# Shaping a minibinder against NusB

One methionine stands out on this target, projecting from a helix with two of the binder's helices gathered around it. It belongs to NusB, a transcription antitermination protein, here from Candidatus Lambdaproteobacteria.

Target sequence: MPQLDRRQARTLAFLCQYQRQRLPGIAPAEEMLMSSTRIKPKNLEFAQNLLATVLSRQEEIDRLIQKHSSNWKQSRLLEPLNALLRVSIAELLAVEEVDDKVVFNEAIEICRAYVGEKSIKLLNGILHAVSQEVRSD

Our starting binder, 82 residues long: QERLKEIVISYYEKYKDDEELFVEVFYSIFIIQAAENGAKKAREYFKNKEKLKKELRKAKRKAKDAESFAASFNDLLEAVQQ

That methionine is the target's M32. The binder's first two helices also cover the surface around it, while its third reaches target Y18 and Y114. All the structures and binding outcomes we will discuss are computational estimates, and none has been measured. Mutations are always in the binder, and each mutant is compared with the parent sequence, the best design so far.

## 1. Y11F/Y27N

Predicted binding is reduced, so the parent sequence stays. Phenylalanine at 11, in helix 1, still lies against target P28 and E31, but lacks the hydroxyl that hydrogen-bonds to E31. In helix 2, Y27N gives up only a faint touch on target Q19. The missing hydrogen bond is a plausible cause, though the two mutations are not separated.

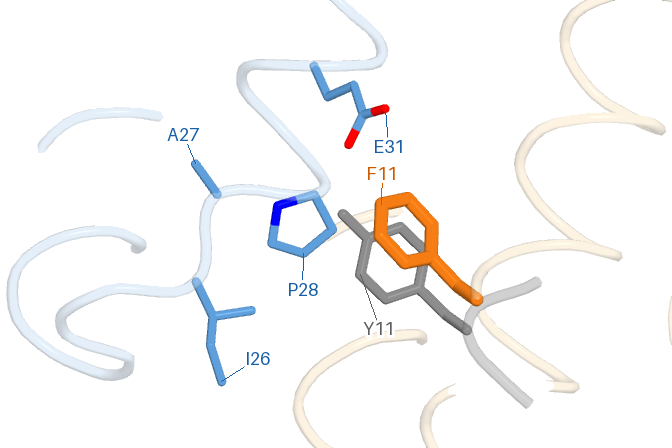
Y11F beside target I26, A27, P28 and E31, with the old side chain gray, the new one orange and target residues blue. Throughout, dashed lines are the polar contacts of just the one model drawn; the text follows the consensus of the predictions, so the two can differ.

## 2. E24Q/S28N

This mutant ranks worse and is dropped. In helix 2, glutamine at 24 stays against target L23 but has no charge to sustain the salt bridge with target R22. Asparagine at 28 meets target Q19, as serine does. Binder K49 also loses its hydrogen bond to target Y18, so either polar loss could contribute.

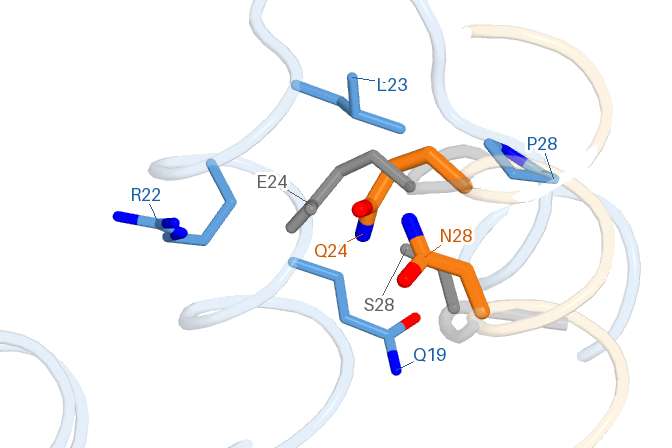
E24Q and S28N with target Q19, R22, L23 and P28.

## 3. S10R

Predicted binding is improved. Serine at this helix 1 position makes no lasting contact, whereas the long, positive arginine reaches target E31 and forms a salt bridge. That added charge pair probably explains the gain, and S10R enters the parent sequence.

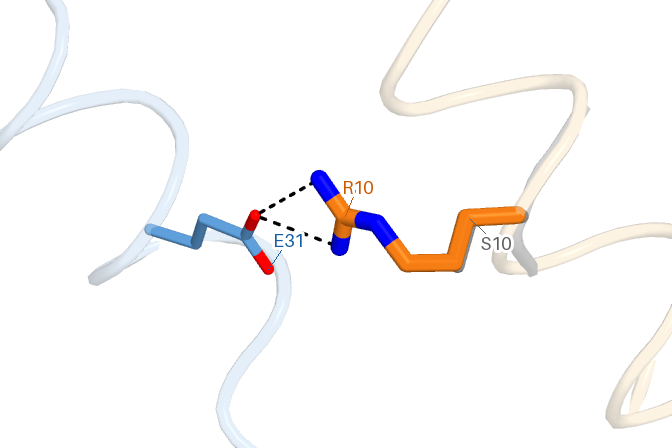
S10R next to target E31.

## 4. R43M

Here predicted binding is essentially unchanged, and we keep arginine. Both side chains rest on target A113 and Y114 from helix 3, which suggests that this contact does not need a positive charge.

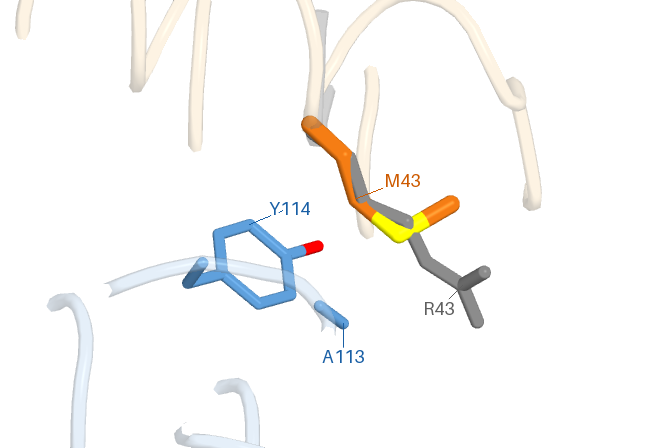
R43M against target A113 and Y114.

## 5. F46T

We expect a weaker binder from this mutation and leave it behind. The phenylalanine in helix 3 sits among five target residues: F14, L15, Y18, P80 and Y114. Threonine reaches only Y114, adding a hydrogen bond to its backbone. That bond apparently cannot replace a ring filling a hydrophobic pocket.

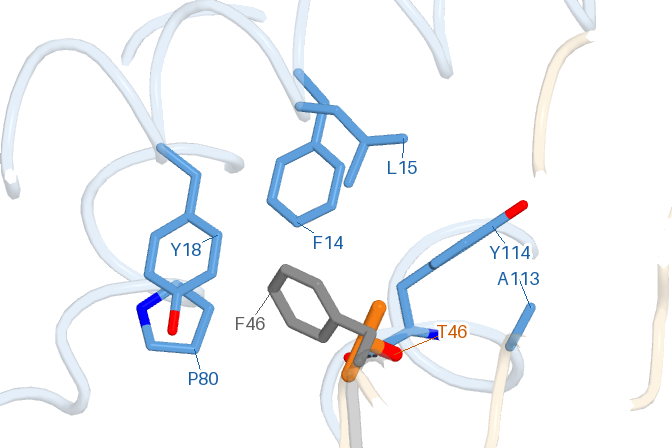
F46T among target F14, L15, Y18, P80, A113 and Y114.

## 6. I31F/F46L

This pair ranks far worse, and the parent sequence stands. Leucine at 46 holds on to target F14, Y18 and Y114 but loses L15 and P80. At 31, in helix 2, phenylalanine contacts target L15 just as isoleucine does. A less completely filled pocket may hurt, but leucine keeps more contacts than threonine does, so the bulkier residue at 31 may share responsibility.

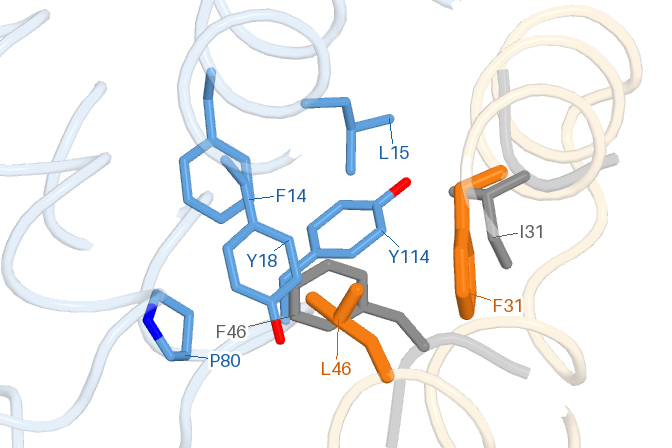
I31F and F46L with target F14, L15, Y18, P80 and Y114.

## 7. L4E/R43P

Predicted binding is stronger, and both mutations join S10R in the parent sequence. Glutamate at 4, in helix 1, preserves leucine's contact with target M32 and adds a salt bridge to target R38. Binder E36 now pairs with R38 too, while binder L21 eases away from target I26. Proline at 43 retains the contacts with target A113 and Y114. The new charge pairs are an attractive explanation, but proline's rigid backbone could also contribute.

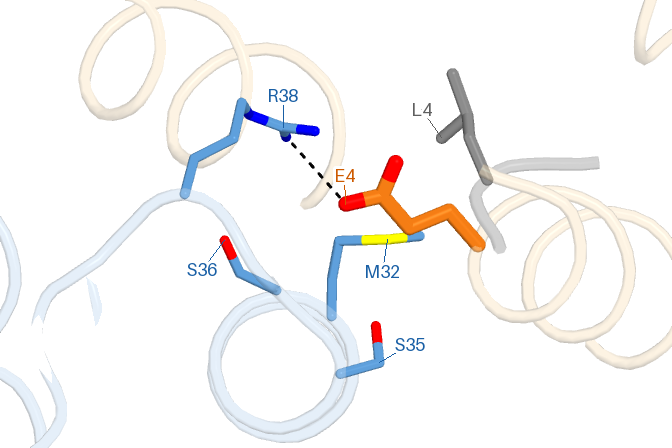
L4E with target M32, S35, S36 and R38.

## 8. Y11K/E24I

Predicted binding drops sharply, so neither mutation is kept. Lysine at 11 forms a salt bridge with target E31, at the cost of tyrosine's hydrogen bond and its packing against target P28 and E31. Isoleucine at 24 still meets target L23 but loses both the packing and the salt bridge with target R22. One new charge pair does not appear to cover these combined losses.

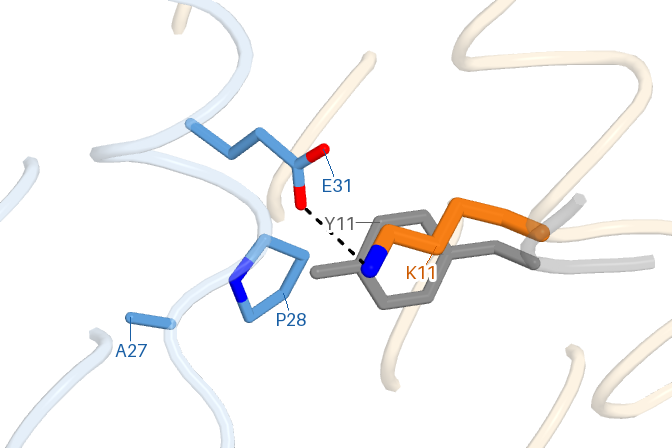
Y11K beside target A27, P28 and E31.

## 9. R3K

The mutant ranks about level with the parent sequence, which we retain. Arginine and lysine, near the start of helix 1, both merely graze target S35. This conservative exchange seems to have little to disturb.

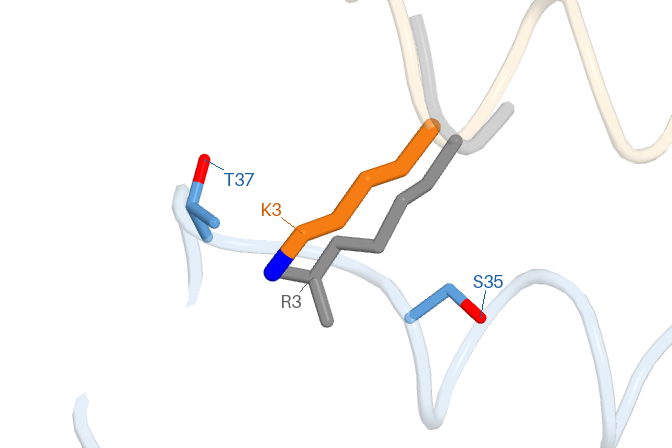
R3K near target S35 and T37.

## 10. A42V

Predicted binding hardly moves, and alanine stays. Valine turns a glancing contact between helix 3 and target Y114 into proper packing, and binder A35 gains a backbone hydrogen bond with target Q8. The contacts do not explain why these additions bring no clear benefit.

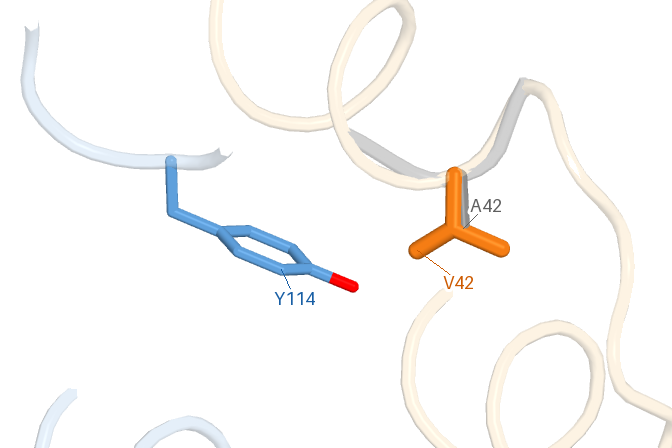
A42V against target Y114.

## 11. A35I/F46Y

This is expected to be a much weaker binder, and we discard it. Tyrosine at 46 contacts target L15, Y18 and Y114 but no longer F14 or P80, perhaps because its hydroxyl fits the pocket poorly. In helix 2, isoleucine settles on target L12, replacing an alanine that lightly brushes target Q8, L12, L15 and Y114. Binder I32 and K47 gain contacts, while binder E36 loses its backbone hydrogen bond with target Q8. Added bulk at either position could be shifting the fit.

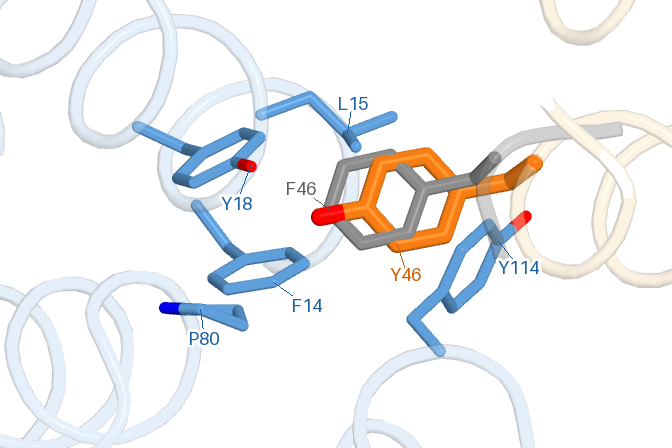
F46Y among target F14, L15, Y18, P80 and Y114.

## 12. F46E/K47E

Predicted binding is greatly reduced, leaving the parent sequence in place. Neither glutamate makes a stable contact with the target. The pocket packing at 46 disappears, as do K47's hydrogen bond to the backbone of target A113 and its contact with target Y114. Binder P43 also lets go of A113. Two negative charges seem ill suited to this largely hydrophobic patch.

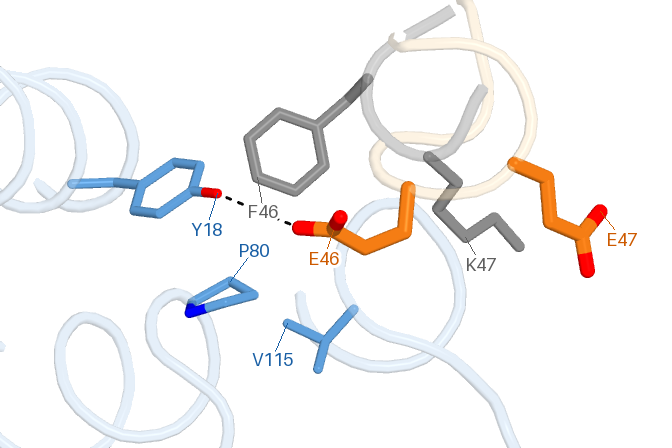
F46E and K47E near target Y18, P80 and V115, with the old binder superimposed on the new pose.

## 13. V8A/S28I

The ranking is much worse, and we set this mutant aside. Alanine at 8 gives up valine's slight contact with target M32. Isoleucine at 28 keeps target Q19 and adds target L23, and binder L21 returns to target I26. Along helix 1, however, binder E4 and I7 both leave target M32, and binder Y11 stops packing against target E31. The helix may be reseating, pushed by the larger residue at 28 or less supported by the smaller one at 8.

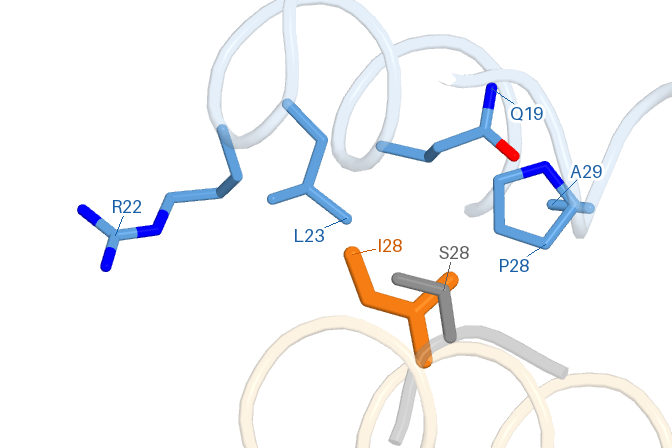
S28I with target Q19, R22, L23, P28 and A29.

## 14. I7R/L21T

Predicted binding is weaker, so we keep the parent sequence. Arginine at 7, in helix 1, still touches target M32 and gains a hydrogen bond to target S35, but loses isoleucine's packing against target E31. Binder E4 leaves M32, and binder E36 goes from a salt bridge with target R38 to simple contact. Position 21, in helix 2, is marginal with either residue, so suspicion falls on the arginine, without proof.

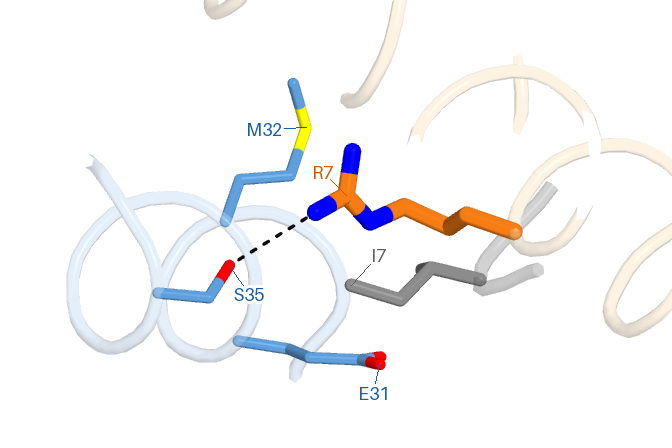
I7R beside target E31, M32 and S35.

## 15. N37Y

We see no real change in predicted binding, and asparagine remains. At this end of helix 2, a hydrogen bond to target R38 gives way to a tyrosine lying against the same arginine. The two interactions appear roughly interchangeable.

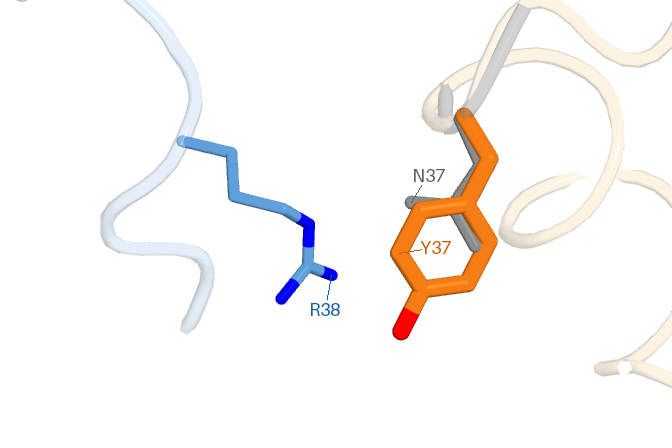
N37Y against target R38.

## 16. R3K/I7R

This combination ranks worse and is not carried forward. Lysine at 3 has no persistent contact, and arginine at 7 again trades target E31 for a hydrogen bond to target S35. Binder L21 and E36 gain some packing, but binder E4, V25 and I32 lose their contacts with target M32, P28 and L12, respectively. Since R3K alone makes little difference, I7R is the likelier cause, perhaps because a long, charged side chain seats the helix less snugly.

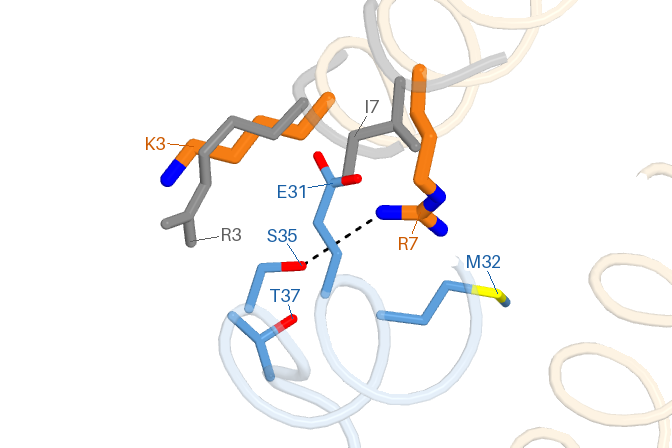
R3K and I7R with target E31, M32, S35 and T37.

## What NusB asks of a binder

The best design carries L4E/S10R/R43P. It ranks far better than the starting binder, and its interface is predicted with confidence.

Its sequence is: QEREKEIVIRYYEKYKDDEELFVEVFYSIFIIQAAENGAKKAPEYFKNKEKLKKELRKAKRKAKDAESFAASFNDLLEAVQQ

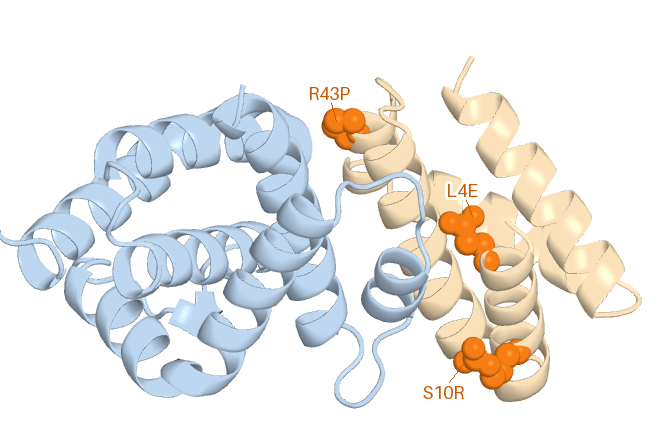
The whole final complex, with the target pale blue, the binder pale orange and side chains that differ from the start as orange spheres.

The predictions favor a hydrophobic center with complementary charges around it. Binder F46 fills the pocket formed by target F14, L15, Y18, P80 and Y114, and every mutant replacing it ranks worse, although only threonine is tested alone. Binder I7, I29 and I32 surround target M32, while binder Y11 offers a ring to target P28 and a hydroxyl to target E31. Positions 29 and 32 are never varied, so their importance rests on contacts alone.

Around that center, the favored design sets binder R10 against target E31, binder E24 against target R22, and binder E4 and E36 against target R38. Of these, only R10's benefit is isolated. Binder positions 3, 37, 42 and 43 tolerate the substitutions tried.

The predictions argue against trading established packing for a single polar contact, as at binder positions 7, 11 and 46, and against acidic residues at 46 and 47 together. With less certainty, since those mutations come in pairs, they also discourage extra bulk at binder positions 28, 31 and 35.